The target was a bacterial mobilization protein.

Target sequence: MAMKLKNLPQSQPNQSNQSNQPNQRLSSRLEIRLSDSDYNQIKAKAEQVNLSMSDFMRRAALKRAMPRPLAAFDLKAYQVLCNIDAQLRIAGNNLNQLTKACNSAVALGEPVVVNTGLLESVQQLIRENGNAIKTIVANLAKSTVR

Starting binder sequence: MMSIIERIKYKAGRKLLKLFVEYYYEDEDSDDTEEEVKEDVKEYIKQHNKISPIFGFLIPPEDLDELVDEVFSE

All structures and binding effects described here were computed, and only experiments could confirm them.

The first trial, I8Q, was inferior to the starting design by the score. Ile8, in the binder's first helix, had rested against target Gln87, which the glutamine only grazed. The binder also shifted, and its Tyr24 lost a backbone hydrogen bond with target Arg68. A nonpolar side chain seemed to suit position 8 better, despite the polar neighbor. The starting sequence remained the working design.

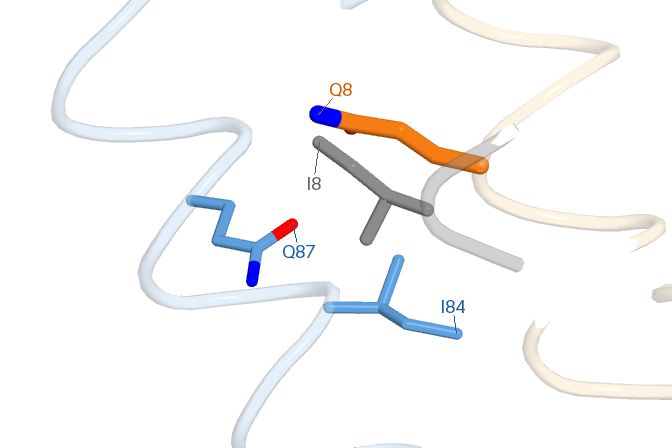
I8Q beside target Ile84 and Gln87, with the old side chain in gray, the new one in orange and target residues in blue. These views use one predicted model apiece and draw its polar contacts as dashes; the text follows the consensus of the predictions, so the two can differ.

L19F+E34I proved superior by the score and became the working design. In the binder's first helix, Leu19 had lacked a steady partner, whereas the larger Phe19 reached target Ala72 and Lys76. In its second helix, Glu34 had only brushed target Leu5, while Ile34 lay against target Leu8 and Gln10 and formed a backbone hydrogen bond with Pro9. Both replacements plausibly buried more nonpolar surface, but their contributions could not be separated.

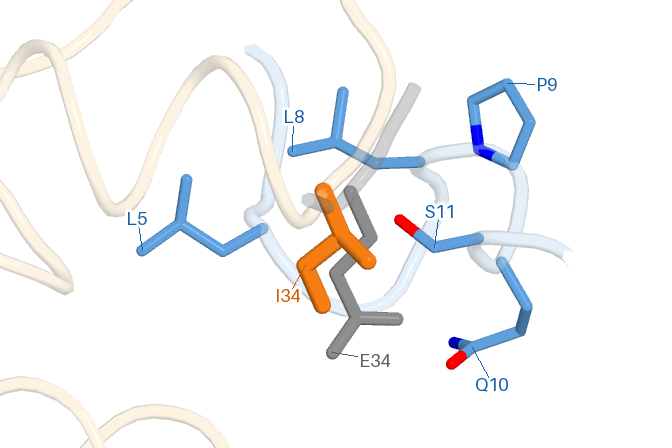
E34I with target Leu5, Leu8, Pro9, Gln10 and Ser11.

By the score, Y25F+F55K was far inferior to the working design. Binder Tyr25 had covered target Ala65, Met66 and Pro67, and Phe55, in the binder's third helix, had touched target Phe73. The variant could not be placed reliably, so its contacts were unknown. Putting a charge beside Phe73 may have been costly, though the tyrosine hydroxyl was removed at the same time.

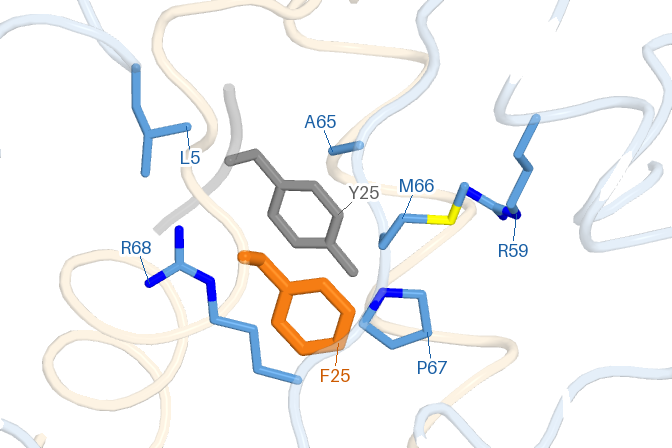
Y25F with target Arg59, Ala65, Met66 and Pro67.

F20Y+Y44R+F57L also came out far inferior by the score, and the model found no dependable arrangement for the complex. Beforehand, binder Phe20 had met target Phe73, and binder Tyr44 had leaned on target Leu51 and Pro67. Binder Phe57 had nestled among target Leu81, Asn129, Ala132, Ile133 and Ile136. Altering these aromatic contacts together probably disturbed too much packing.

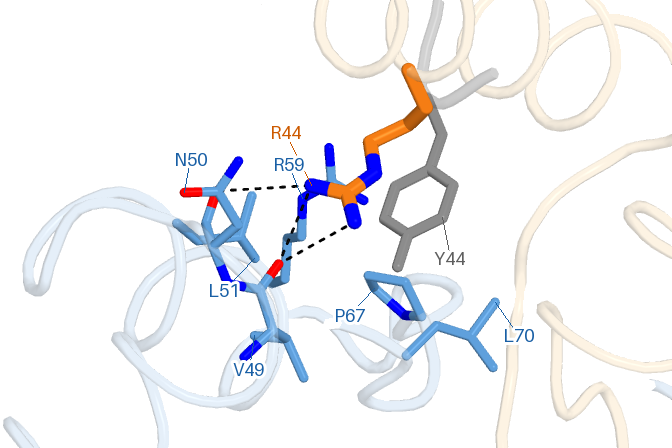
Y44R with target Val49, Asn50, Leu51 and Pro67.

The single replacement P53E was superior by the score and was carried forward. Pro53, in the binder's third helix, had hardly reached target Ile136. Glutamate lay against that residue and hydrogen-bonded to target Asn139, a reasonable use of its nonpolar stem and polar tip. Removing proline may also have helped the helix. Farther away, binder Tyr23 settled against target Arg68 and Pro69.

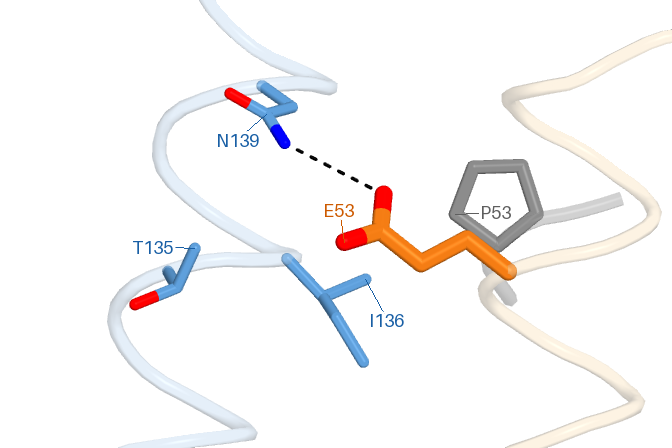
P53E with target Thr135, Ile136 and Asn139.

F20H+Y24M was about level with the working design by the score and was not kept. Binder His20 preserved the ring contact with target Phe73. Binder Met24 retained the backbone hydrogen bond with target Arg68, while trading tyrosine's contact with target Pro67 for Arg68, Leu70 and Phe73. These first-helix positions appeared to tolerate some change when the ring contact and backbone pairing survived.

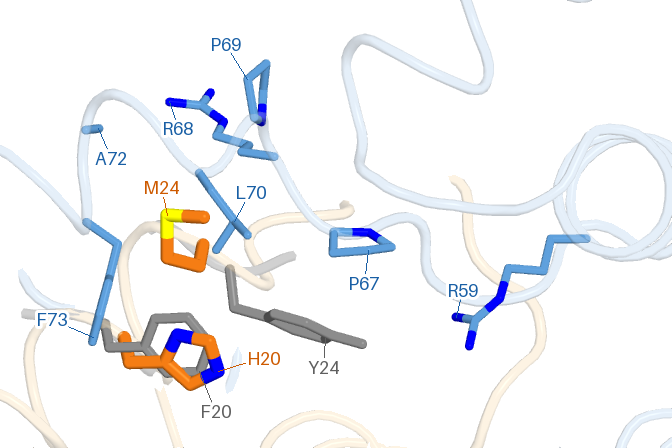
Y24M and F20H with target Pro67, Arg68, Leu70 and Phe73.

The pair F20Y+Y23H was inferior by the score. Binder Tyr20 still met target Phe73 and added Leu70. At binder position 23, however, tyrosine had spanned target Arg68, Pro69 and Ala72 and hydrogen-bonded to the Pro69 backbone, whereas histidine only skimmed Arg68. The shorter reach offered a likely explanation, although a penalty from the new hydroxyl at position 20 could not be excluded.

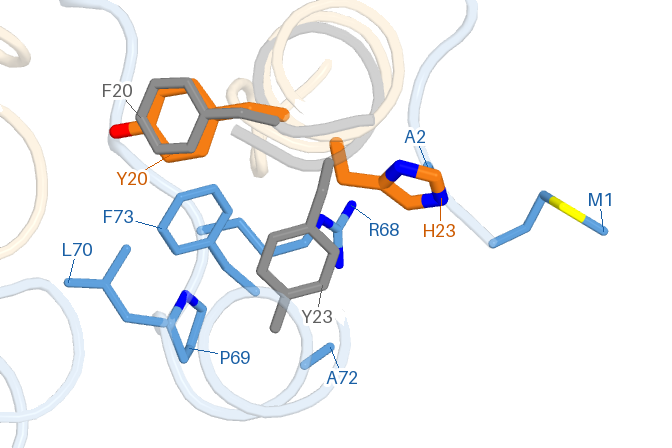
Y23H and F20Y with target Arg68, Pro69, Leu70, Ala72 and Phe73.

D31I+D40I gave a design that was inferior by the score. Asp31, in the loop after the binder's first helix, had formed a salt bridge with target Lys63, and Asp40, in its second helix, had formed another with target Arg59. The isoleucines lost both, although position 31 kept its backbone hydrogen bond with Lys63. This basic stretch of the target seemed to prefer acidic partners.

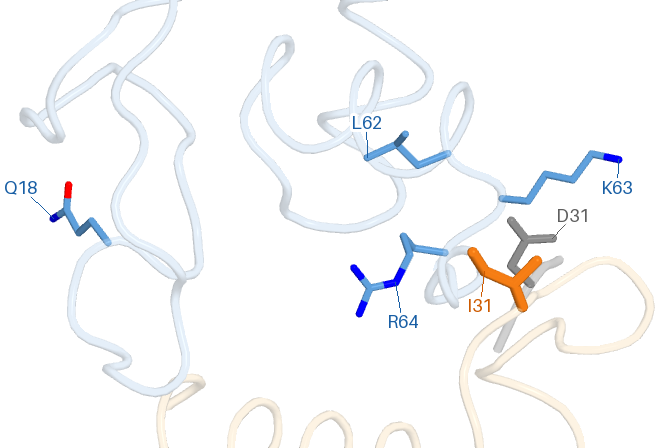
D31I with target Leu62, Lys63 and Arg64.

With E22L+F57N, the binder was far inferior by the score. Its Glu22 had made only glancing contact with the target's N-terminus, so leucine gave up little there. Binder Asn57 kept only target Ile136 from the largely hydrophobic pocket that phenylalanine had occupied. A small polar amide was a poor chemical match for that site, making F57N the likelier cause.

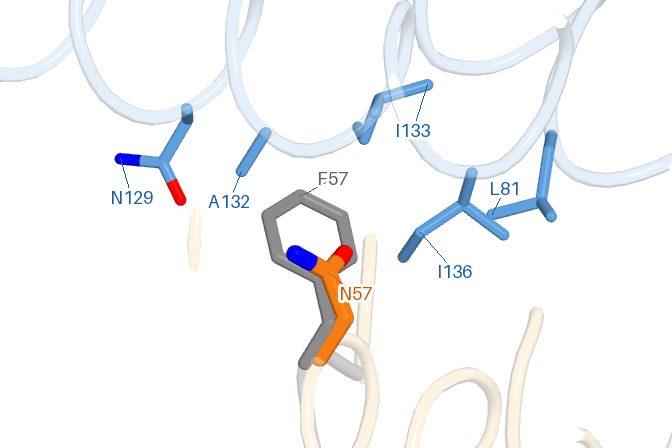
F57N with target Leu81, Asn129, Ala132, Ile133 and Ile136.

F19W+K50L+I54W was likewise far inferior by the score. Binder Trp19 touched the same target residues as phenylalanine had: Ala72, Phe73 and Lys76. In the binder's third helix, Leu50 lost lysine's salt bridge with target Asp74 and most of its contact with Leu140. Binder Trp54 kept target Phe73, Ala77 and Leu140 and added Ile136. The lost charge pair or crowding by the tryptophans may have outweighed that gain.

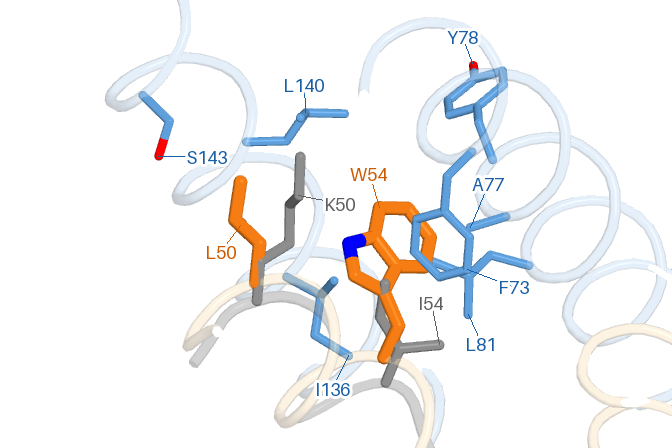
I54W and K50L with target Phe73, Ala77, Ile136, Leu140 and Ser143.

Next came K9S+Y23A+I34V, far inferior by the score. Each replacement shortened a binder side chain. Ser9 lost lysine's hydrogen bond to target Asn129, Ala23 reached only target Arg68, and Val34 no longer held target Leu8. The binder also moved, which suggested that it had lost too much support across separate parts of the interface.

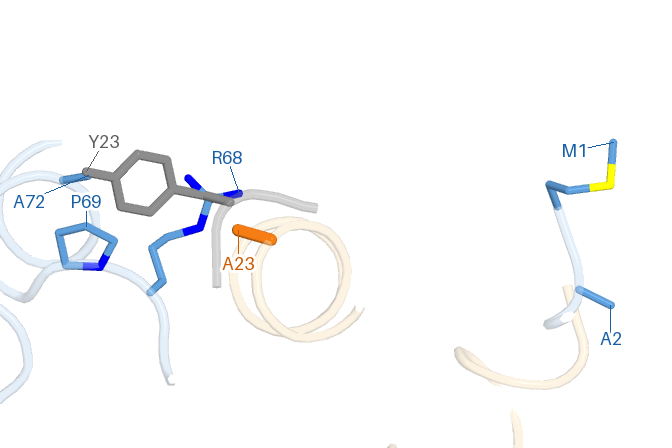
Y23A with target Arg68, Pro69 and Ala72.

The score placed F20M+E22Q as inferior to the working design. Binder Met20 still contacted target Phe73, and binder Gln22 lost only faint contacts with target Ala2 and Met3, so the local changes explained little. The binder shifted, however, breaking the hydrogen bonds from its Tyr23 and Tyr24 to the target backbone. Since histidine had been tolerated earlier, a ring at position 20 may have helped seat the helix.

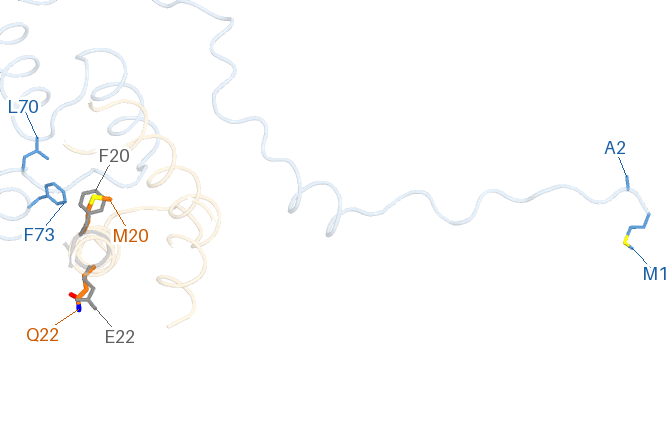
F20M and E22Q with target Ala2, Leu70 and Phe73.

Y23K+Y25F+E53A turned out far inferior by the score. Binder Lys23 scarcely met target Arg68, a residue of like charge, and lost tyrosine's contacts with target Pro69 and Ala72. Binder Phe25 left target Ala65. Binder Ala53 could not hydrogen-bond to target Asn139 and only grazed Ile136, undoing the local gains from P53E. Several losses probably added up.

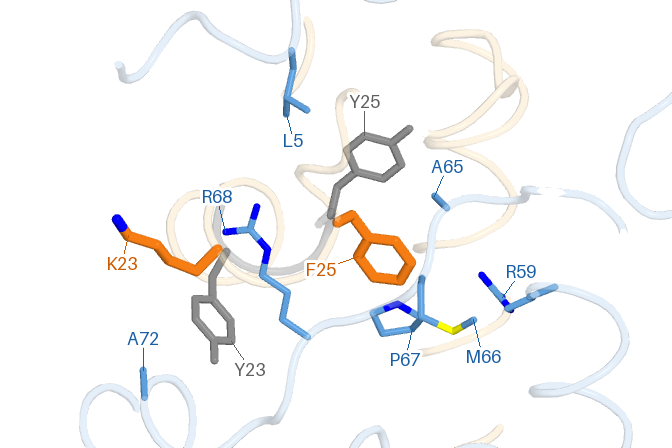
Y25F and Y23K with target Leu5, Ala65, Arg68 and Ala72.

The related trial Y23K+Y25F+E28P was inferior by the score. Binder Lys23 again made little contact with target Arg68, binder Phe25 had no stable partner, and the binder changed position. Its loop residue 28 made no lasting target contact as either glutamate or proline. The milder drop was consistent with a benefit from retaining binder Glu53, although E28P clouded the comparison.

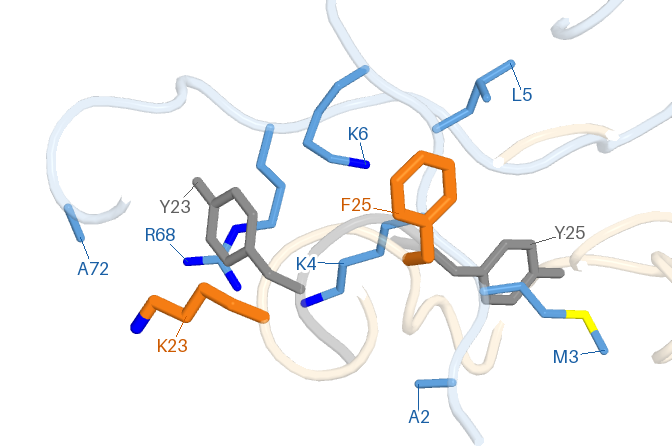
Y25F and Y23K with target Lys4, Leu5, Arg68 and Ala72.

Y24Q+Y25F+V37R was superior by the score, and all three replacements entered the working design. Binder Gln24 kept the backbone pairing with target Arg68, added a side-chain hydrogen bond to that residue's backbone, and touched target Leu70. Binder Phe25 moved from target Ala65 to Pro67, previously covered by binder Tyr24. Arg37, in the binder's second helix, lay against Ala65, which valine had only brushed, and binder Asp27 gained a hydrogen bond to the backbone of target Met66.

The replacements seemed to complement one another, and none could be credited alone. Y25F had appeared only in inferior designs until then, a reminder that a combination's result need not apply to each member.

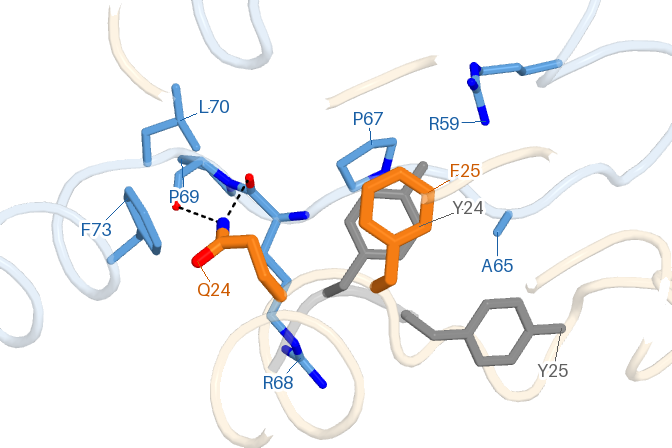
Y24Q and Y25F with target Ala65, Pro67, Arg68 and Leu70.

Against this new working design, L16R+F57L was far inferior by the score. Leu16, in the binder's first helix, had fitted against target Phe73, Lys76 and Ala77, whereas arginine brought a charged side chain to nonpolar Phe73 and Leu81. Binder Leu57 made no steady contact with phenylalanine's former pocket. The binder shifted, and its Ile5 lost target Leu88, Leu125 and Ile126. Either replacement could have been responsible, but hydrophobicity alone appeared insufficient at position 57.

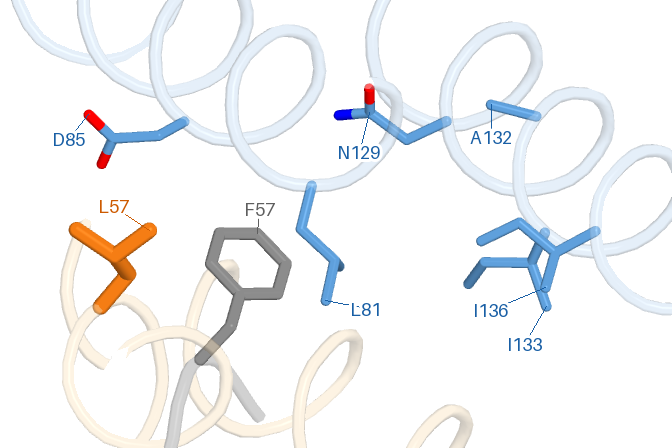
F57L with target Leu81, Asn129, Ala132, Ile133 and Ile136.

I8K+D29W+Q47Y was inferior by the score and was set aside. Binder Lys8 kept target Gln87 but lost Ile84. In the binder's loop, Trp29 only skimmed target Lys63, as aspartate had. Binder Tyr47 exchanged a faint contact with target Asp55 for packing against Gln21 and Pro22. The result echoed I8Q in suggesting a nonpolar preference at position 8, though binder Asp27 and Arg37 also lost contact with target Ala65.

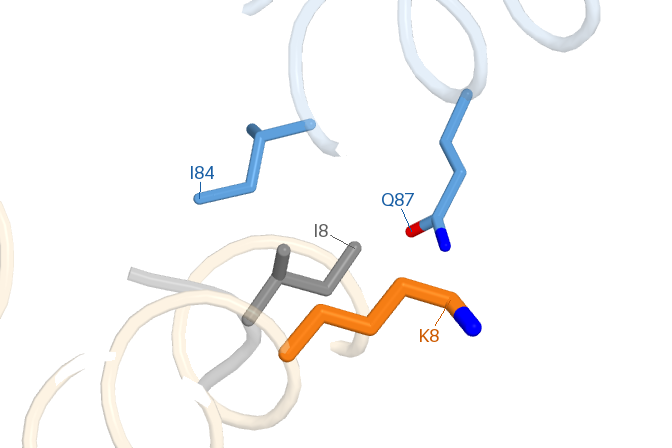
I8K with target Ile84 and Gln87.

The best design overall carried L19F+Y24Q+Y25F+E34I+V37R+P53E. It was far superior to the start by the score, and its interface was predicted with confidence.

Final binder sequence: MMSIIERIKYKAGRKLLKFFVEYQFEDEDSDDTIEERKEDVKEYIKQHNKISEIFGFLIPPEDLDELVDEVFSE

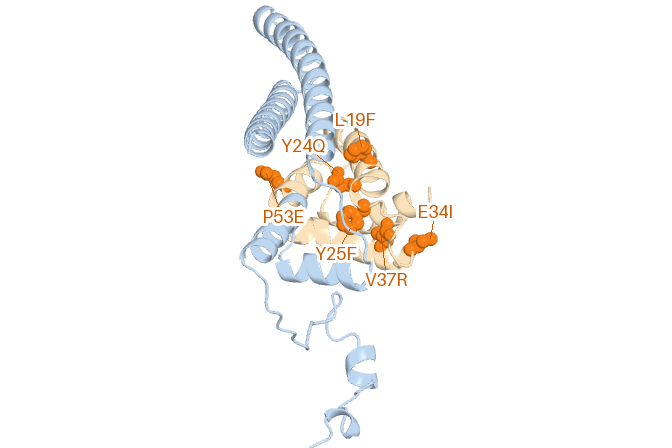
The whole final complex, with the target in pale blue, the binder in pale orange and side chains that differ from the start as orange spheres.

The predictions favored a binder that covered the target's hydrophobic helical surfaces. Binder Phe57 filled the pocket around target Leu81, Ile133 and Ile136, while binder Leu16, Phe19, Phe20, Ile51, Ile54 and Phe55 surrounded target Phe73. Binder Ile5 and Ile8 extended this coverage to target Leu88 and Ile84. Along the target loop from Ala65 to Pro69, the favored binder combination was tyrosine at 23, glutamine bonding to the backbone at 24, an aromatic ring at 25 and arginine at 37.

Around that core, the predictions favored matched charges, with binder aspartates at 31, 32 and 40 facing target Lys63, Arg64 and Arg59, and binder Lys50 facing target Asp74. Glutamate was preferred to proline at binder position 53, although its hydrogen bond to target Asn139 was absent from the final model, as were the contacts of binder Ile34. The binder changes to avoid, mostly inferred from combined replacements, were shrinking Phe57 or Tyr23, making position 8 polar, putting a charge at 16 or 55, and trading salt bridges for nonpolar side chains.